The target is a YaeQ family protein from Photobacterium.

Target sequence: MQQHNNKVYHMATNATIYKVQMNVADMDRHVYLDQQHTIACHPSETLQRFMLRVVAWGLNADPNLQFTKGVSSTEEPDLWTKSLIDDIELWVELGLPDEKRIRKASHKSEKVIIFAYGDNAASIWWQANKSKINALDNVSVIYICDEELKQLESVVERTMQLQLTIEGEQAWLSAANANVTIIPEWWKR

Starting binder sequence: MTEEERRALRRFVELLREFKASKDFESFRIVFEAFRGMIRFSGLTSDEERRLYEEAMRLAREVEAMQ

All structures and binding outcomes here are computed predictions, and none has been measured.

## Trial 1: L15F

When L15F is introduced into the starting binder, our first template, predicted binding declines sharply. On binder helix 1, L15 lies against target M27 and Y32. Phenylalanine keeps M27 but trades Y32 for target H30, and binder M38 loses its backbone hydrogen bond to target N179. The ring may be too bulky here.

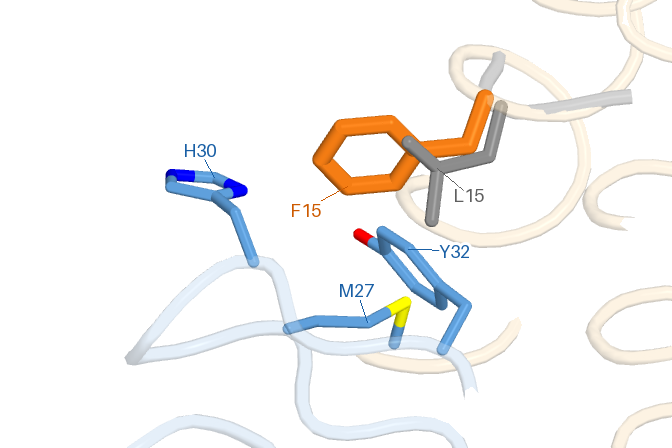
L15F with target M27, H30 and Y32; the old side chain is gray, the new one orange and target residues blue. Only one of the repeated predictions is pictured each time, with dashes for its possible hydrogen bonds; the description keeps to bonds found in a majority of the models.

## Trial 2: I30M

I30M — predicted call: much worse. I30, on binder helix 2, rests on the target strand bearing Y32, L33 and D34. With methionine the binder cannot be placed reliably, so a preference for a compact, branched side chain is only an inference.

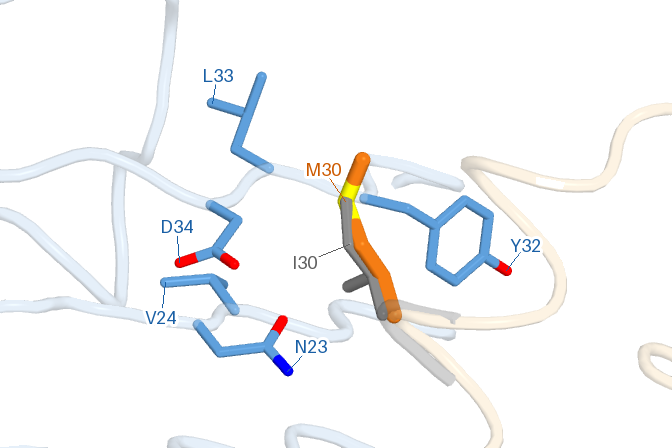
I30M with target N23, V24, Y32, L33 and D34.

## Trial 3: E4N, R11I, F12V, R40F

In this model, E4N, R11I, F12V and R40F together appear to weaken binding. Binder N4 gains a hydrogen bond to target Q170, but I11 loses the salt bridge to target E167 and the hydrogen bond to the M27 backbone. Binder V12 no longer reaches target T165, and F40 gives up the bond to the target A176 backbone. Binder E33 and M38 also lose hydrogen bonds. No single change can be blamed.

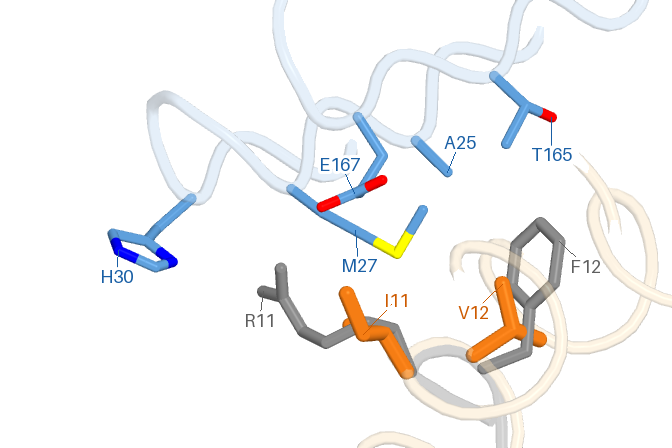
R11I and F12V with target M27, T165 and E167.

## Trial 4: R11L

R11L, applied to the template, is predicted to yield a looser binder. Leucine on helix 1 still touches target M27 and E167, but can neither pair with the acidic side chain nor hydrogen-bond to the M27 backbone. Nonpolar contact alone seems a poor substitute.

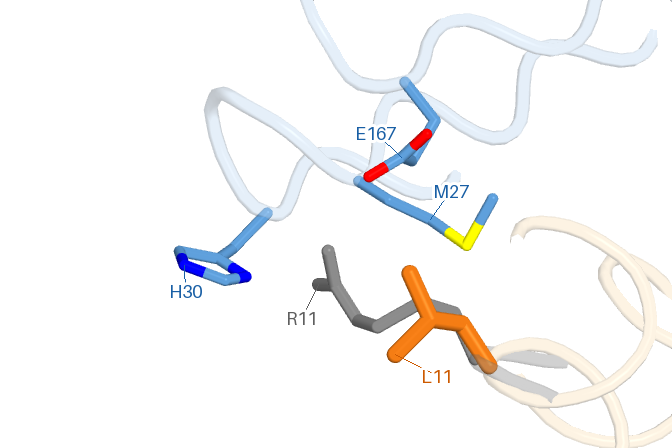
R11L with target M27, H30 and E167.

## Trial 5: L15F, S27N, I30V, A34K

Binding outlook for L15F, S27N, I30V and A34K: likely strongly negative. In the template, binder S27 grazes target Y32, and binder A34 only just reaches target N23, A25, Q163 and T165. The variant has no dependable modelled position, so its contacts cannot be read. L15F is damaging alone, leaving the others' effects unknown.

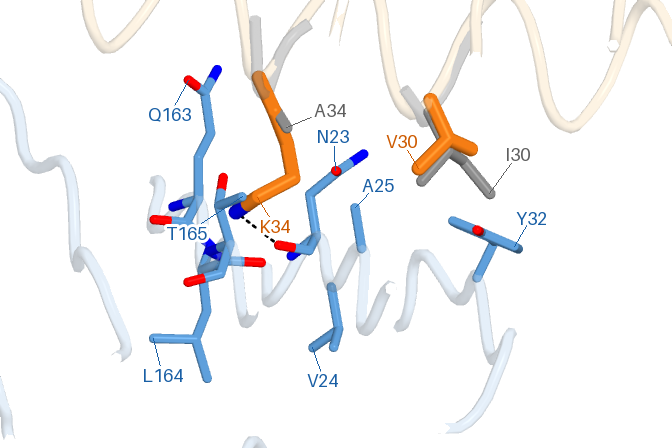
A34K and I30V with target N23, A25, Y32, Q163 and T165.

## Trial 6: A34N

When A34N is introduced into the template, predicted binding improves. Where alanine on helix 2 hardly meets the target's strands, asparagine hydrogen-bonds to the backbones of target N23 and L164 and the side chains of N23 and T165, while lying against A25 and Q163. A short amide that both donates and accepts hydrogen bonds seems well matched to this polar patch. A34N is carried forward.

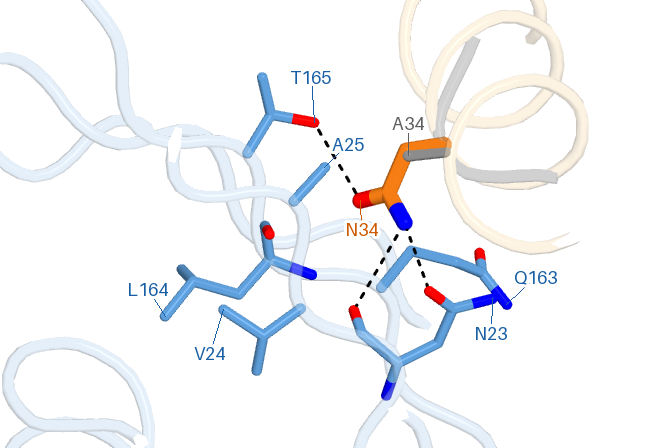
A34N with target N23, A25, Q163, L164 and T165.

## Trial 7: E4A, R11Y, N34L, F41Y

E4A, R11Y, N34L and F41Y — predicted call: much worse. No trustworthy complex emerges. Binder L34 cannot make asparagine's side-chain hydrogen bonds, and Y11 lacks the charge that pairs with target E167. Either loss could matter, but neither is separated from the other changes.

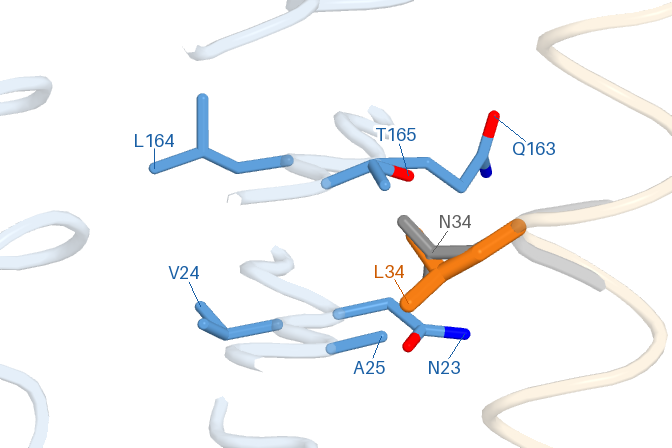
N34L, laid onto the template's pose, with target N23, Q163, L164 and T165.

## Trial 8: A8H

In this model, A8H appears to leave the binder far worse at binding the target. A8 on helix 1 tucks against target E167 and W172. Histidine adds a hydrogen bond to E167 but leaves W172, and binder E4, E5 and R7 lose their packing with target Q170, W172 and E167, respectively. The larger side chain probably props the start of the helix away from the surface.

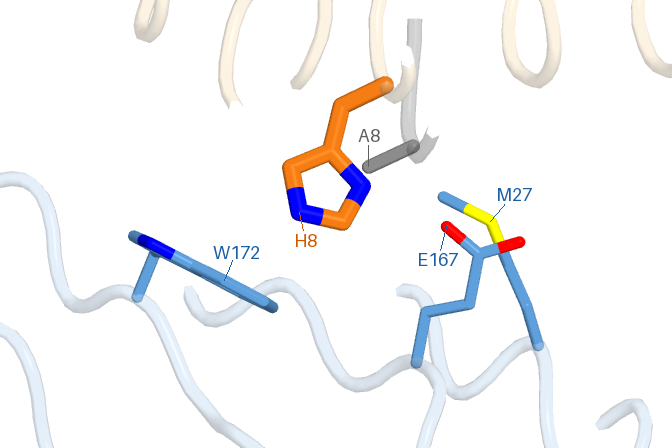
A8H with target M27, E167 and W172.

## Trial 9: F41N

F41N, applied to the template, is expected to yield a tighter binder. F41 on helix 2 lies over target N177, A178 and N179; asparagine keeps these contacts and hydrogen-bonds to N179. Binder S42 also bonds to N179, R40 swaps the target A176 backbone for Q163, and binder E4 reaches target W172. This loop and strand seem to suit a small polar partner better than an aromatic ring. F41N joins A34N in the template.

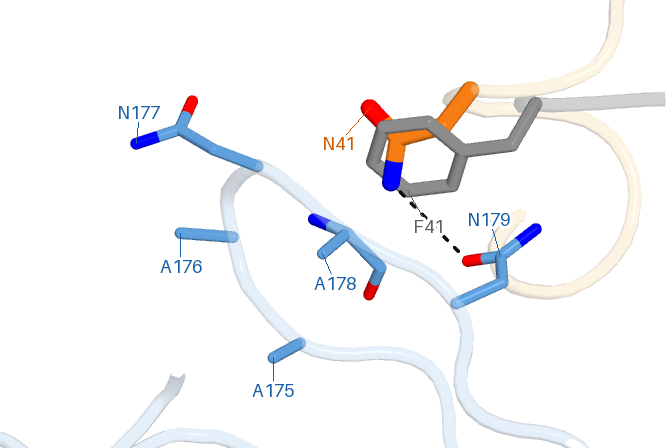
F41N with target A175, A176, N177, A178 and N179.

## Trial 10: A8R, I30M, E33D, N34Q

Binding outlook for A8R, I30M, E33D and N34Q: likely strongly negative. The binder's placement is too uncertain to show contacts. I30M already does poorly alone, arginine may crowd binder position 8 against target W172, and glutamine may overreach the hydrogen bonds of binder N34. Their separate effects, and that of E33D, are unresolved.

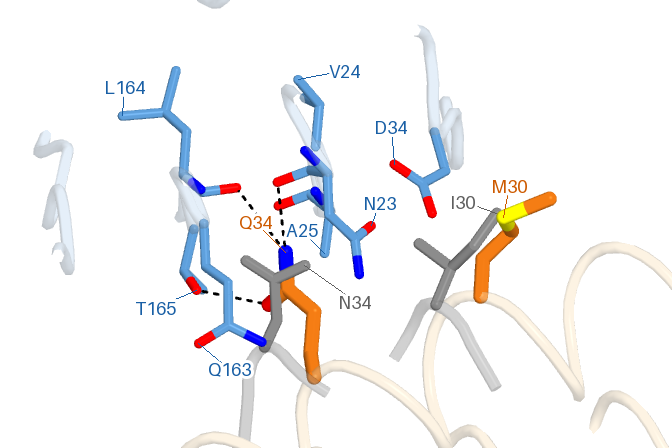
N34Q and I30M with target N23, D34, Q163, L164 and T165.

## Trial 11: R11G

When R11G is introduced into the template, predicted binding falls steeply. The contacts with target M27 and E167 vanish, and the binder sits differently, with G11 just brushing target I124. Glycine removes the side chain and tends to destabilize helices; both may contribute.

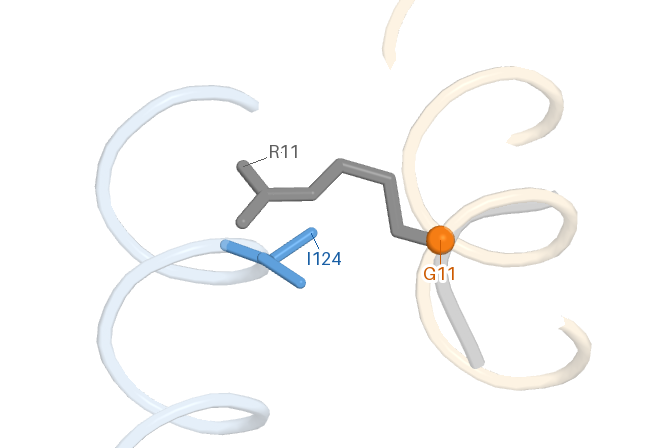
R11G with target I124, the old binder laid onto the new pose.

## Trial 12: R11K, F12L, S27R, E33N

R11K, F12L, S27R and E33N — predicted call: better. On binder helix 1, K11 keeps the salt bridge to target E167 without the M27 backbone bond, and L12 still meets target M27 and T165. On helix 2, R27 now leans on target Y32. Binder N33 loses a hydrogen bond to target N23, as does binder N34, but E33N also removes a negative charge near target D34. Reduced repulsion and added packing are plausible reasons, though neither is isolated. All four changes enter the template.

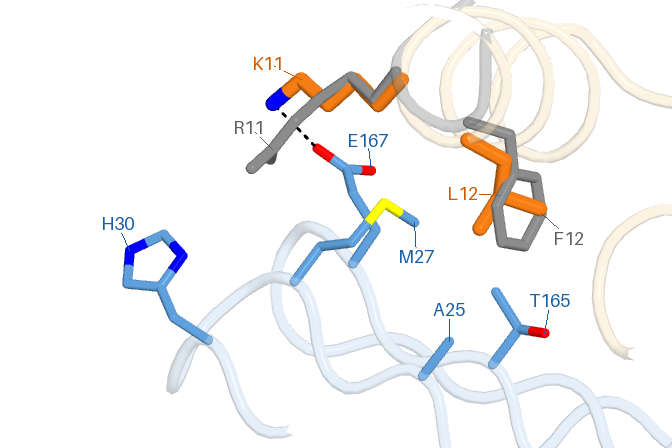
R11K and F12L with target M27, T165 and E167.

## Trial 13: E4P

In this model, E4P appears to leave binding no better or worse. Binder E4 rests on target Q170, whereas proline only skims Q170 and W172. That contact seems dispensable, and proline is often tolerated in a helix's first turn. The template keeps E4.

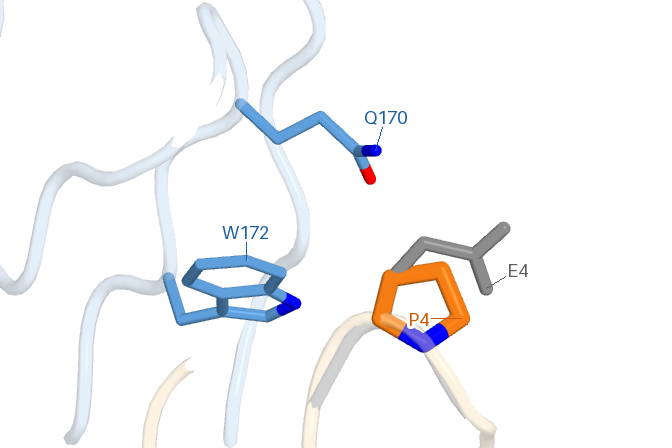
E4P with target Q170 and W172.

## Trial 14: E4H

E4H yields a binder predicted to be about equivalent to the template. Histidine hydrogen-bonds to target E167 and Q170 and extends its packing to G168 and W172, while binder R7 loses its packing against E167. The added contacts bring no clear gain, and the change is not kept.

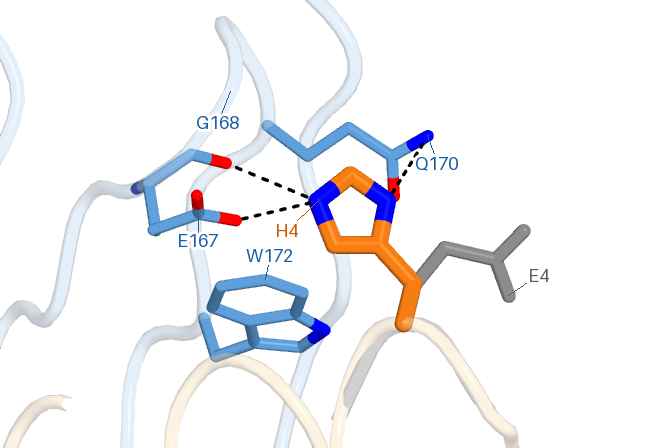
E4H with target E167, G168, Q170 and W172.

## Trial 15: L12V

L12V binding outlook: likely neutral. The shorter valine holds target M27 but loses T165, and binder R7 again stops packing against target E167. Nonpolar contact with M27 may be enough at this position. L12 stays.

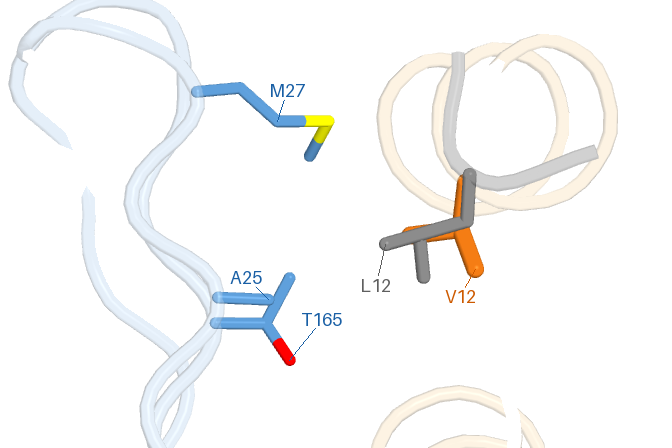
L12V with target A25, M27 and T165.

## Trial 16: F32L

When F32L is introduced into the template, predicted binding holds steady. Neither side chain at this helix 2 position makes lasting contact with the target, which probably explains the tolerance. Binder R40 picks up contact with target A176 without evident benefit, and F32 remains.

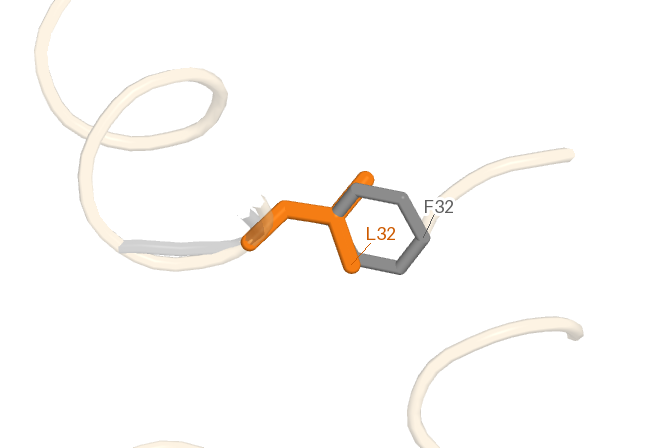
F32L, with no target residue near enough to be drawn.

## Trial 17: F19N

F19N — predicted call: little difference. On helix 1, F19 touches target Y32 and asparagine does not. Binder I30 gains a backbone hydrogen bond to target N23, while binder N34 shifts its bond from that residue's backbone to its side chain and loses some packing. The other binder residues around Y32 may make the ring redundant. The template is unchanged.

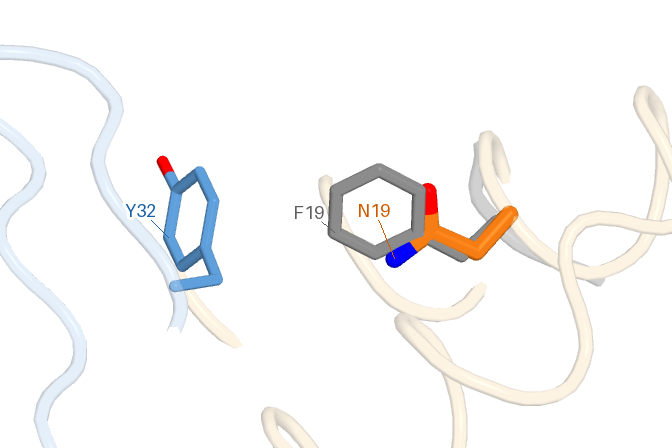
F19N with target Y32.

## Trial 18: E5Y

In this model, E5Y appears to leave binding much as it is. Glutamate and tyrosine at the start of helix 1 both lie against target W172, and binder E4 now touches it too. An aromatic partner offers no apparent advantage, so E5 is retained.

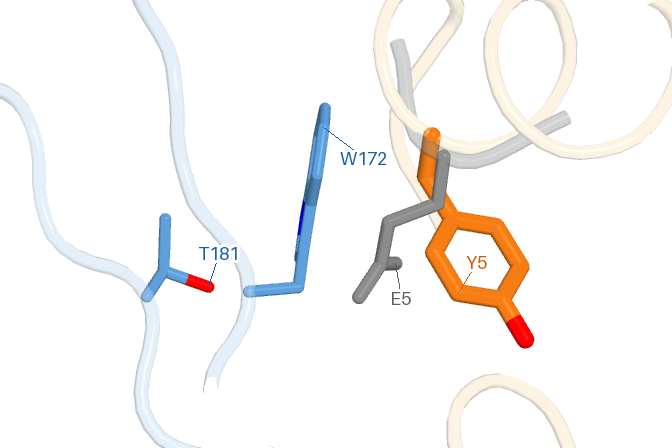
E5Y with target W172 and T181.

## The final design

The best design is the template from trial 12, carrying R11K, F12L, S27R, E33N, A34N and F41N. It is predicted to bind far better than the starting binder, with a confidently modelled interface.

Final sequence: MTEEERRALRKLVELLREFKASKDFERFRIVFNNFRGMIRNSGLTSDEERRLYEEAMRLAREVEAMQ

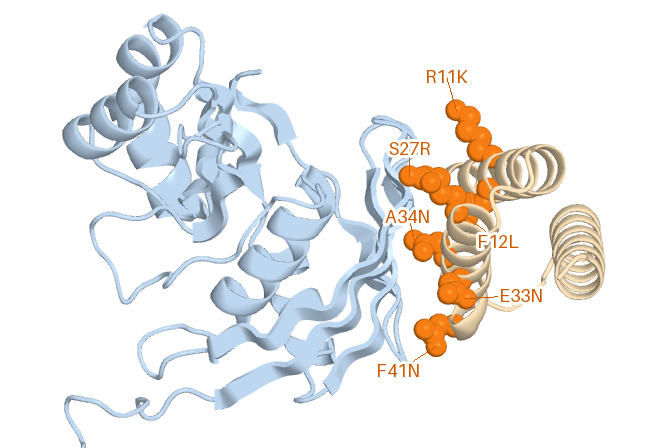
The final complex, with the target pale blue, the binder pale orange and side chains that differ from the start as orange spheres.

The predictions favor asparagine at binder positions 34 and 41, each beneficial as a single change. N34 hydrogen-bonds across the target strands at N23, L164 and T165, and N41 engages target N179 and the preceding loop. At binder position 11 they favor arginine or lysine, long enough to lie against target M27 and charged to pair with E167. Leucine does worse there and glycine much worse.

The favored nonpolar contacts appear to depend on fit: a small alanine at binder position 8 against target W172, leucine at 15 against target M27 and Y32, and isoleucine at 30 along target Y32 to D34. A8H, L15F and I30M are changes to avoid. Binder R27 beside target Y32 and an uncharged residue at binder position 33 are favored only as part of a group. Binder positions 4, 5, 12, 19 and 32 tolerate the single changes tried, and added contacts there do not by themselves improve predicted binding.